# Fitting an antibody to an ArsR family regulator

A lysine sits on one helix of our target, where the starting antibody meets it with both packing and hydrogen bonds. The target is an ArsR family transcriptional regulator from the Rhizobium/Agrobacterium group, and the binder is an antibody Fv.

Target sequence: MSLSHSRRNQFVRLSSELLDAMANAQRLAILSILIGEEISVGSLSKRIGLSQSALSQHLSRLRSAGLVVTRRDAQTIYYRCEDSGVKQLVATLSELFPSKTPPASFGV

Starting design: VH: QVQLVQSGAEVKKPGSSVKVSCKASGGNFSDYVIIWVRQAPGQGLEWMGRIFVSTGITNYAQKFQGRVTITADKSTTTAYMELSSLRSEDTAVYYCARAEQDILAWYFVDWGQGTLVTVSS VL: DIQMTQSPSTLSASVGDRVTITCRASQSINYVLAWYQQKPGKAPKLLIYKAKYLQSGVPSRFSGSGSGTEFTLTISSLQPDDFATYYCQQSWNKPFTFGQGTKLEIK

Predicted structure:
Amino acid sequence: MSLSHSRRNQFVRLSSELLDAMANAQRLAILSILIGEEISVGSLSKRIGLSQSALSQHLSRLRSAGLVVTRRDAQTIYYRCEDSGVKQLVATLSELFPSKTPPASFGV
Amino acid sequence: QVQLVQSGAEVKKPGSSVKVSCKASGGNFSDYVIIWVRQAPGQGLEWMGRIFVSTGITNYAQKFQGRVTITADKSTTTAYMELSSLRSEDTAVYYCARAEQDILAWYFVDWGQGTLVTVSS
Amino acid sequence: DIQMTQSPSTLSASVGDRVTITCRASQSINYVLAWYQQKPGKAPKLLIYKAKYLQSGVPSRFSGSGSGTEFTLTISSLQPDDFATYYCQQSWNKPFTFGQGTKLEIK
């Protein structure tokens, strides 16, 4: 088995996992905020226009995919995204689908 | 329509602190991201940090970490930048600005008029 | 930190000239670049965001191009009002950083 076959299999698997986690309008919107700022569930819920319950489900899926991390400060949980792959994909998508000004929050 | 009006010029001694205010009008202050930039005489622009007014979350350039504090008061629609342990090289015009975001890109749209801070013995 | 290097540092030109100012990033910043104009004693004014999009109220003689590490600001026909210092600014990574500036002098 050549080294190029092993690299191709890993590329396909990792790319598919990343794209699957991102292939949802709400999760993509969440990620586009989290790559630019660290934010609590409550504040993010207002920004996205989702109930905290619905938002928590999406955050759980992103967390299990390894795309977001958390930090606790007293009773508040904050989320952020530090994944360079997510950042580069979002940049590419925003160039493919240009907008003059992105909304500060969705759905409000 | 958004306007940012800063506090007046200040003369400070080395080792002291300065707190510059930035009063916003127009639009919804709670949705603002306020950044602070300084410009030493005859020099370029230097980003100091930002605050998301909605959450109170701040980010500081490492150069200023430990000396700068950026805050916002929603009730007075005013942001503040405090710089401590002043030195002569902190002599600069300090600007606040309202940042906008286009997905990943941050750019500074509405600027205050600037506040000259002079640090001299 | 991402360093932004502008060239030239000073540029002299005549009214009507086509002027190009270059900004180079120390690493790829994709399209995440803005241009500002600053006149003496005034705050900076946003000209261009996302490398090529013109801010509202900015004259159409201003344009921007580039991606990755190399970017240009072009003034197609220089006017007397364009005497100023120009700065590029990246926001790909914190801290957000500016170029050292290009002073445009009118002959």

Every structure and outcome here is computed, and none has been confirmed by experiment. Binder residues are marked VH or VL and numbered sequentially along each chain; unmarked residues belong to the target. Each variant is built from and compared with the template, the best design so far.

## 1. VH 55 and 102, VL 31

Problem: VH T55 grazes S43, VH D102 rests against S99, and VL Y31 contacts A91 and hydrogen-bonds to S94. Is the interaction likely to be reinforced by T to W at VH position 55, D to F at VH 102 and Y to I at VL 31?

Solution: No, it is predicted to be undermined. No reliable pose emerges to show which substitution is responsible.

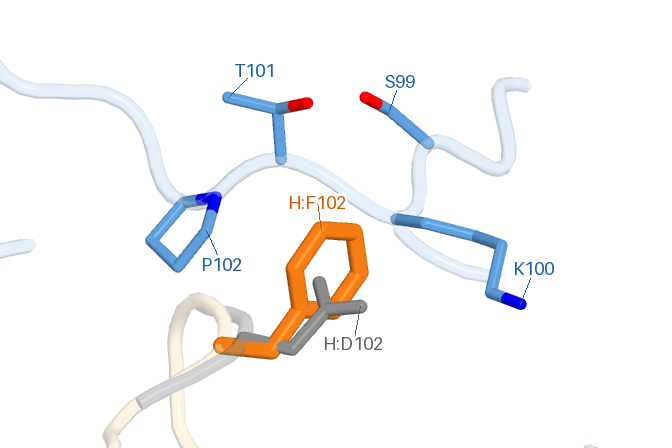
D to F at VH position 102 near S99, K100, T101 and P102, with the old side chain gray, the new one orange and target residues blue. Only one of the repeated predictions is pictured each time, with dashes for its possible hydrogen bonds; the text goes by what most predictions agree on, which may be fewer bonds.

## 2. VL 93

Problem: VL N93 hydrogen-bonds to the helix lysine, K87. Should we prioritize N to R at VL position 93?

Solution: No, predicted binding falls. The binder's placement becomes uncertain, perhaps because arginine brings a positive charge up against the lysine's own.

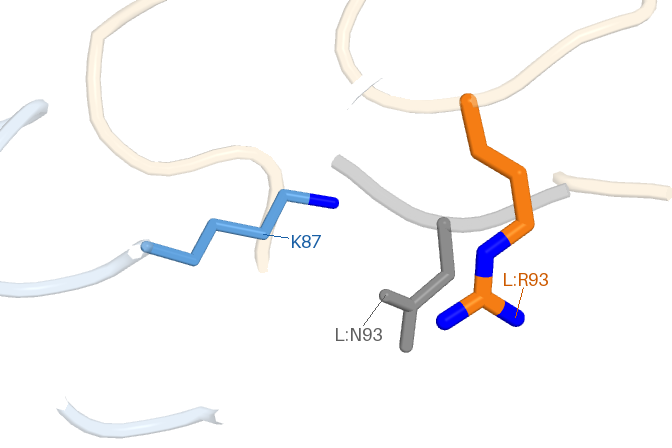
N to R at VL position 93, beside K87.

## 3. VL 30

Problem: VL N30 only brushes A91. Does N to R at VL position 30 improve or worsen binding?

Solution: It greatly improves predicted binding, and this variant becomes the template. The arginine hydrogen-bonds to Q88, including its backbone, and to T92, and forms a salt bridge with E95. VL Y31 also gains contact with E95. Arginine's length and charged tip probably reach partners that asparagine cannot.

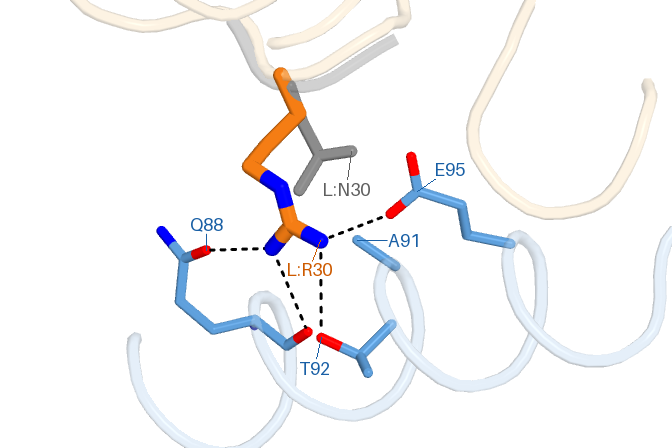
N to R at VL position 30, with Q88, A91, T92 and E95.

## 4. VH 50, 57 and 101

Problem: VH R50 hydrogen-bonds to the G36 backbone, VH I57 lies against I39, and VH Q101 has no lasting contact. Do R to E at VH position 50, I to L at VH 57 and Q to P at VH 101 strengthen binding?

Solution: No, predicted binding gets much weaker. In a shifted pose, VH E50 has no steady partner, VH L57 meets E38, and VH P101 skims P103 and S105. VH L104 gains contact with K87, while VL K94 loses its hydrogen bond to G36. No single cause can be separated out.

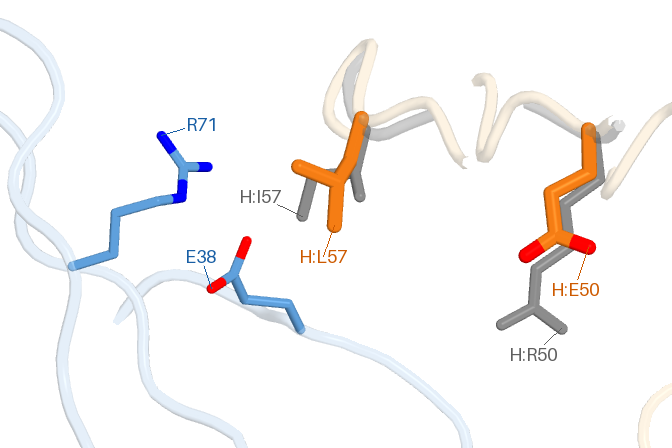
I to L at VH position 57 and R to E at VH 50, with E38 and R71, the old binder overlaid on the new pose.

## 5. VH 54 and 107

Problem: Neither VH S54 nor VH Y107 steadily contacts the target. Are S to Y at VH position 54 and Y to M at VH 107 likely to reinforce the interaction?

Solution: Yes, it is predicted to be reinforced, and both substitutions join the template. VH Y54 hydrogen-bonds to E37 and R47 and lies against I39 and S43. The pose shifts, bringing VH I57 onto E38 and Y78, while VL Y31 and VL K94 lose hydrogen bonds to the target backbone. Tyrosine's ring and hydroxyl seem suited to this partly greasy, partly charged patch. VH M107 makes no steady contact, although its contribution cannot be excluded.

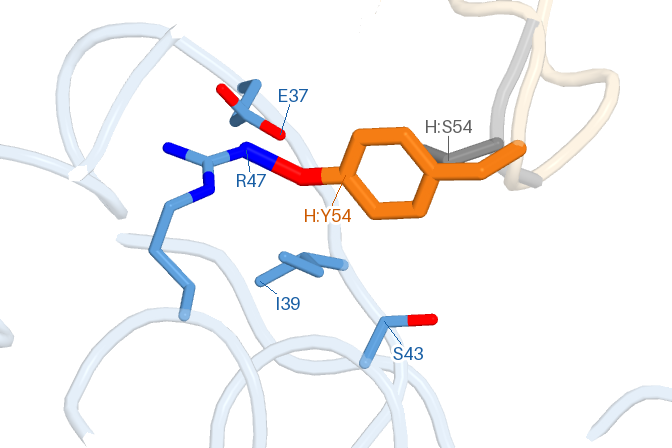
S to Y at VH position 54, with E37, I39, S43 and R47, the old binder overlaid on the new pose.

## 6. VH 30

Problem: VH S30 has no consistent target partner. Should we prioritize S to D at VH position 30?

Solution: There is no particular reason to; predicted binding is about the same, and the template stays. Aspartate finds no partner either, which probably explains the result.

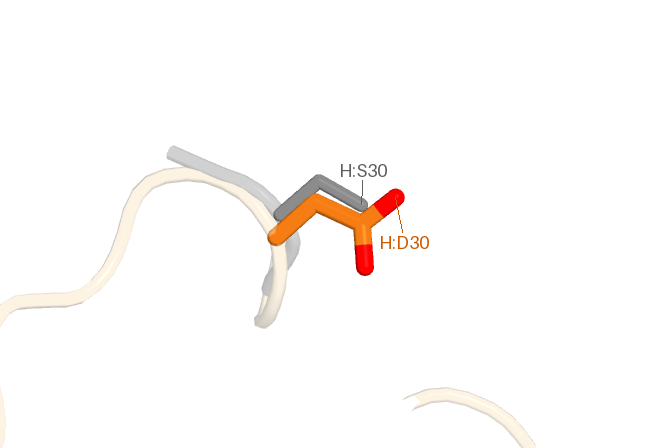
S to D at VH position 30, with no target residue close enough to draw.

## 7. VH 50, 54 and 103

Problem: VH R50 now only grazes G36, VH Y54 engages E37, I39, S43 and R47, and VH I103 presses on S94. Do R to Q at VH position 50, Y to I at VH 54 and I to S at VH 103 improve or worsen binding?

Solution: They worsen predicted binding. VH Q50 has no steady contact, VH I54 keeps only S43, and VH S103 hardly reaches S94. The lost hydrogen bonds and packing plausibly outweigh a new contact between VH W106 and G36.

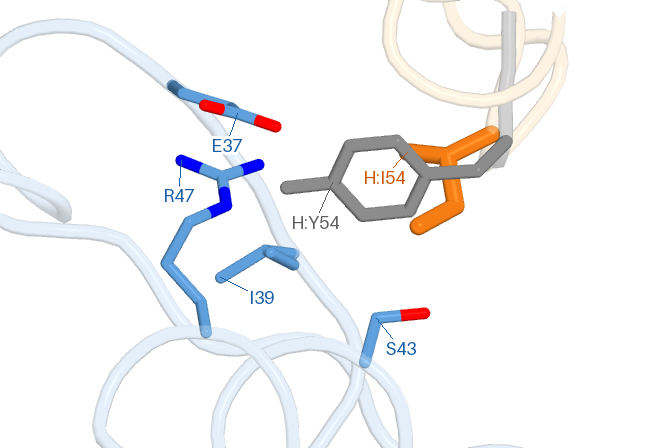
Y to I at VH position 54, with E37, I39, S43 and R47.

## 8. VH 103

Problem: VH I103 sits against S94. Does I to A at VH position 103 strengthen binding?

Solution: No, modelled binding gets far weaker, with no dependable pose. Isoleucine's bulk probably helps seat the loop. Size may not be everything, since the previous variant keeps a pose with a small serine here.

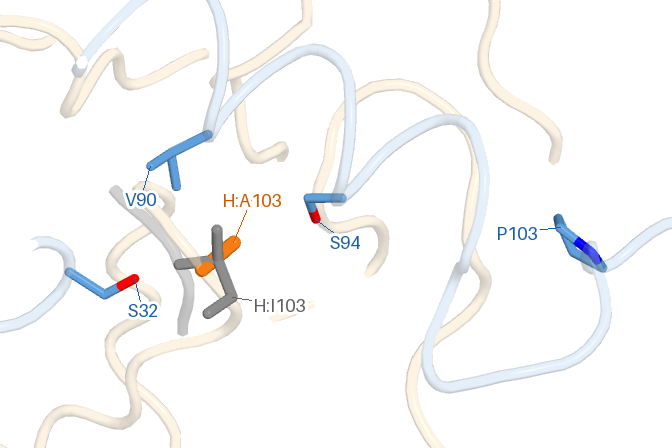
I to A at VH position 103, with S32, V90, S94 and P103.

## 9. VL 92

Problem: VL W92 covers K87, Q88 and A91, and its backbone hydrogen-bonds to K87. Is W to R at VL position 92 likely to reinforce the interaction?

Solution: No, it is predicted to be severely undermined, and the binder cannot be placed reliably. The likely cost is losing a broad ring against the helix, perhaps compounded by positive charge near K87.

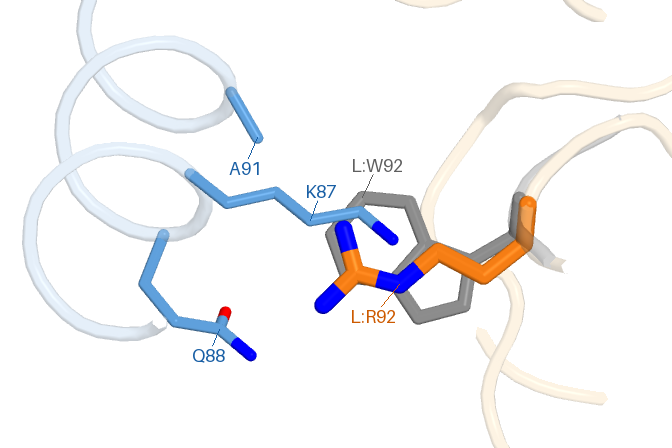
W to R at VL position 92, with K87, Q88 and A91, the variant overlaid on the template's pose.

## 10. VH 102

Problem: VH D102 now leans on P102 and P103 of the target. Does D to G at VH position 102 deserve priority?

Solution: No, expected binding falls. Glycine holds no steady contact, although VH E100 and VH M107 pick up P103, and VH E100 hydrogen-bonds to the A104 backbone. Losing the side chain may both cost packing and loosen the loop.

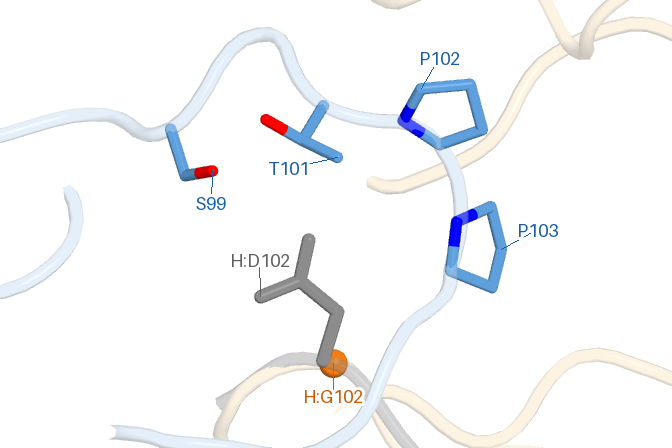
D to G at VH position 102, with S99, T101, P102 and P103.

## 11. VH 102 and VL 92

Problem: VH D102 contacts P102 and P103, while VL W92 spans K87, Q88 and A91. Do D to H at VH position 102 and W to S at VL 92 improve or worsen binding?

Solution: They worsen it sharply in the prediction, leaving no trustworthy pose. Losing tryptophan is a plausible cause, given variant 9, but histidine may contribute.

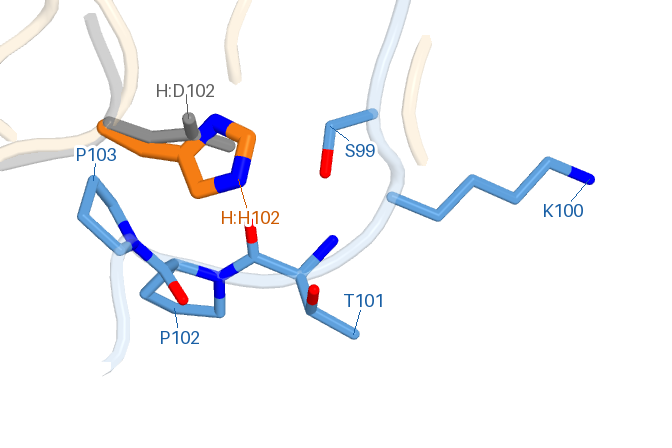
D to H at VH position 102, with S99 through P103, the variant overlaid on the template's pose.

## 12. VH 32 and 50, VL 93

Problem: VH Y32 lacks a steady contact, VH R50 brushes G36, and VL N93 hydrogen-bonds to K87. Do Y to F at VH position 32, R to T at VH 50 and N to D at VL 93 strengthen binding?

Solution: Yes, predicted binding strengthens, and all three enter the template. VL D93 forms a salt bridge with K87, while neither new VH residue steadily touches the target. Charge pairing would also fit arginine's poor showing in variant 2, but this variant does not isolate it.

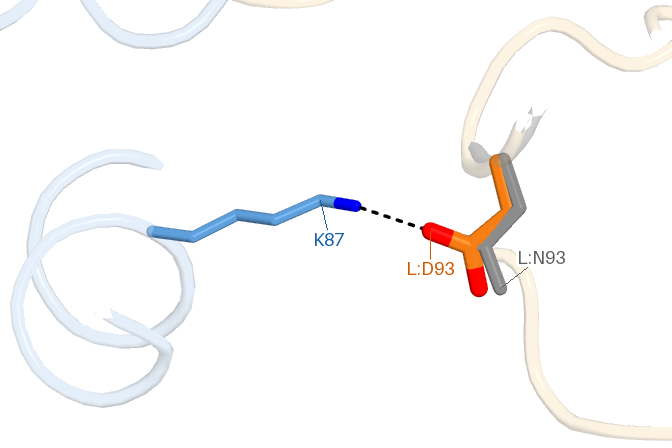
N to D at VL position 93, beside K87.

## 13. VH 57 and VL 92

Problem: VH I57 rests on E38 and Y78, and VL W92 on K87, Q88 and A91. Are I to N at VH position 57 and W to E at VL 92 likely to reinforce the interaction?

Solution: No, it is predicted to be badly undermined, and the pose is unresolved. Both substitutions trade hydrophobic surface for polar groups, and any attraction between glutamate and K87 apparently cannot compensate.

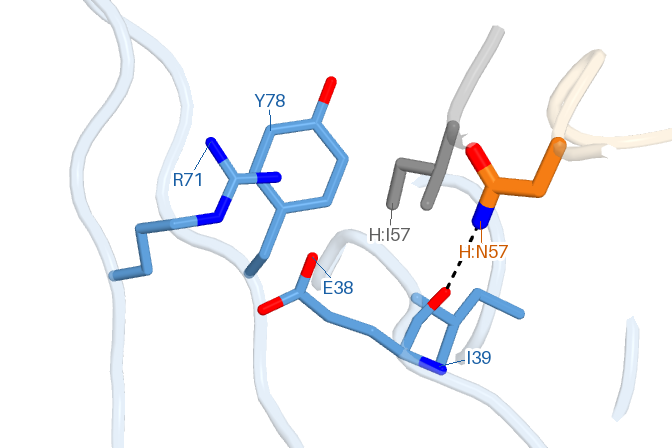
I to N at VH position 57, with E38, I39, R71 and Y78.

## 14. VH 103, VL 30 and 31

Problem: VH I103 contacts S94; VL R30 engages Q88, A91, T92 and E95; and VL Y31 meets A91, S94 and E95. Should we prioritize I to Y at VH position 103, R to A at VL 30 and Y to H at VL 31?

Solution: No, computed binding falls steeply, without a credible pose. Alanine cannot reproduce arginine's salt bridge, though all three substitutions could disturb the fit along this helix.

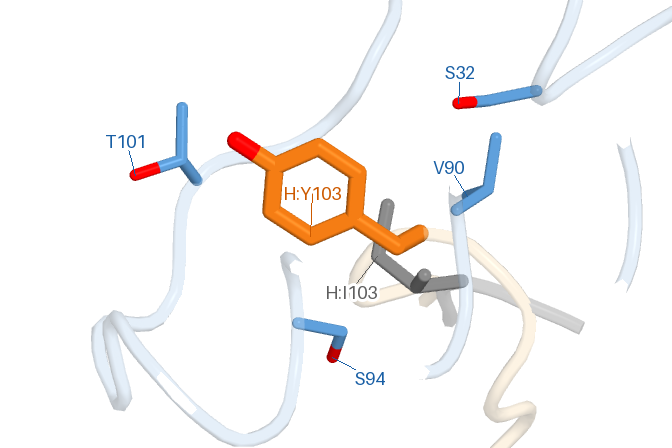
I to Y at VH position 103, with S32, V90, S94 and T101.

## 15. VH 104, VL 31 and 55

Problem: VH L104 nestles against I35, V90 and A91; VL Y31 meets A91, S94 and E95; and VL Q55 has no steady partner. Do L to D at VH position 104, Y to N at VL 31 and Q to I at VL 55 improve or worsen binding?

Solution: They greatly worsen predicted binding, and the placement is unreliable. Putting a charge on a hydrophobic patch is probably costly, as losing the tyrosine ring may be.

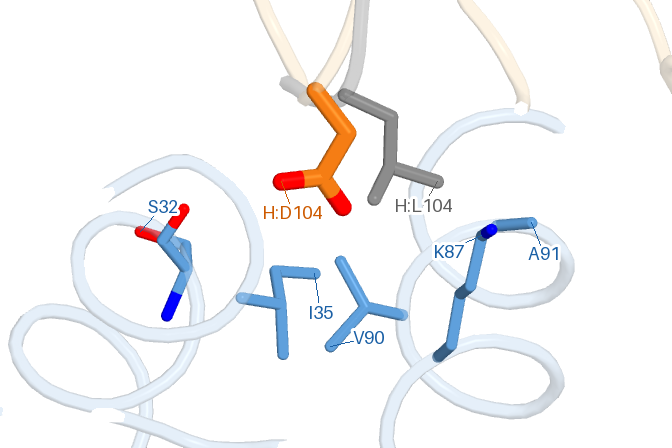
L to D at VH position 104, with S32, I35, K87, V90 and A91, the variant overlaid on the template's pose.

## 16. VH 52 and 57, VL 93

Problem: VH F52 lies against E37, VH I57 contacts E38 and Y78, and VL D93 pairs with K87. Do F to W at VH position 52, I to L at VH 57 and D to N at VL 93 strengthen binding?

Solution: No, predicted binding gets much weaker. VH W52 retains E37, VH L57 merely skims E37 and E38, and VL N93 trades the salt bridge for a hydrogen bond. As the pose shifts, VH Y54 gains K46 but loses its hydrogen bonds to E37 and R47. These losses probably add up.

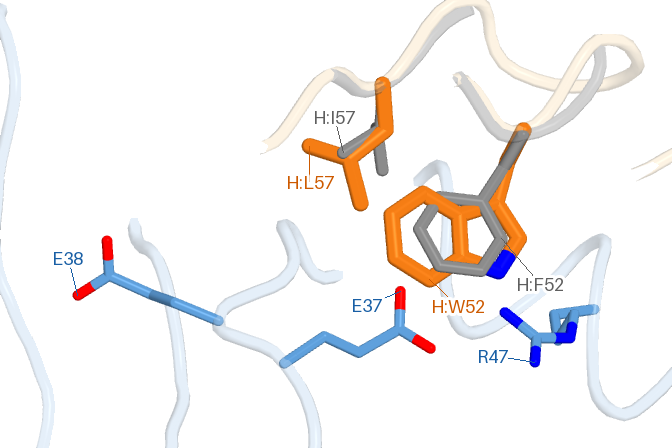
I to L at VH position 57 and F to W at VH 52, with E37, E38 and R47, the old binder overlaid on the new pose.

## What this target wants

The best design is variant 12, carrying F32, T50, Y54 and M107 in VH, and R30 and D93 in VL. It is predicted to bind far better than the start, with moderate confidence in the modelled interface.

Final design: VH: QVQLVQSGAEVKKPGSSVKVSCKASGGNFSDFVIIWVRQAPGQGLEWMGTIFVYTGITNYAQKFQGRVTITADKSTTTAYMELSSLRSEDTAVYYCARAEQDILAWMFVDWGQGTLVTVSS VL: DIQMTQSPSTLSASVGDRVTITCRASQSIRYVLAWYQQKPGKAPKLLIYKAKYLQSGVPSRFSGSGSGTEFTLTISSLQPDDFATYYCQQSWDKPFTFGQGTKLEIK

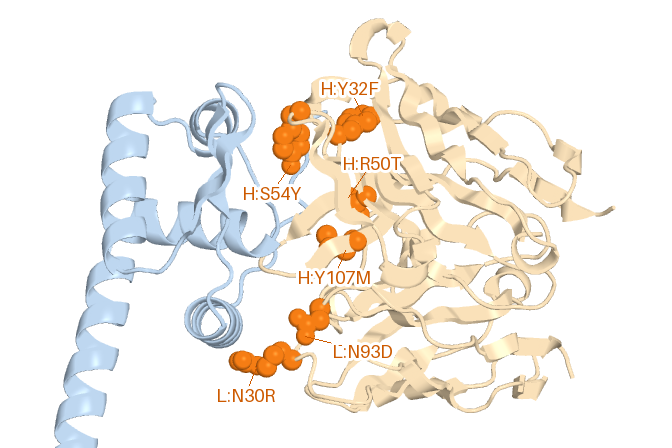
The final complex, with the target pale blue, the binder pale orange and side chains that differ from the start as orange spheres.

Along the helix from K87 to E95, the predictions favor complementary charges around a well-packed center. Single substitutions support a long, positive arginine at VL 30 facing E95, a broad tryptophan at VL 92, and isoleucine at VH 103 against S94. Nearby, they favor aspartate over glycine at VH 102.

Grouped substitutions suggest, less directly, a negative charge at VL 93 facing K87, tyrosine at VL 31, and hydrophobic leucine at VH 104. Around the E37 to I39 loop, they point to a hydrogen-bonding tyrosine at VH 54, flanked by VH F52 and VH I57.

The predictions disfavor placing positive charge beside K87, and replacing the main packing residues with small or charged side chains.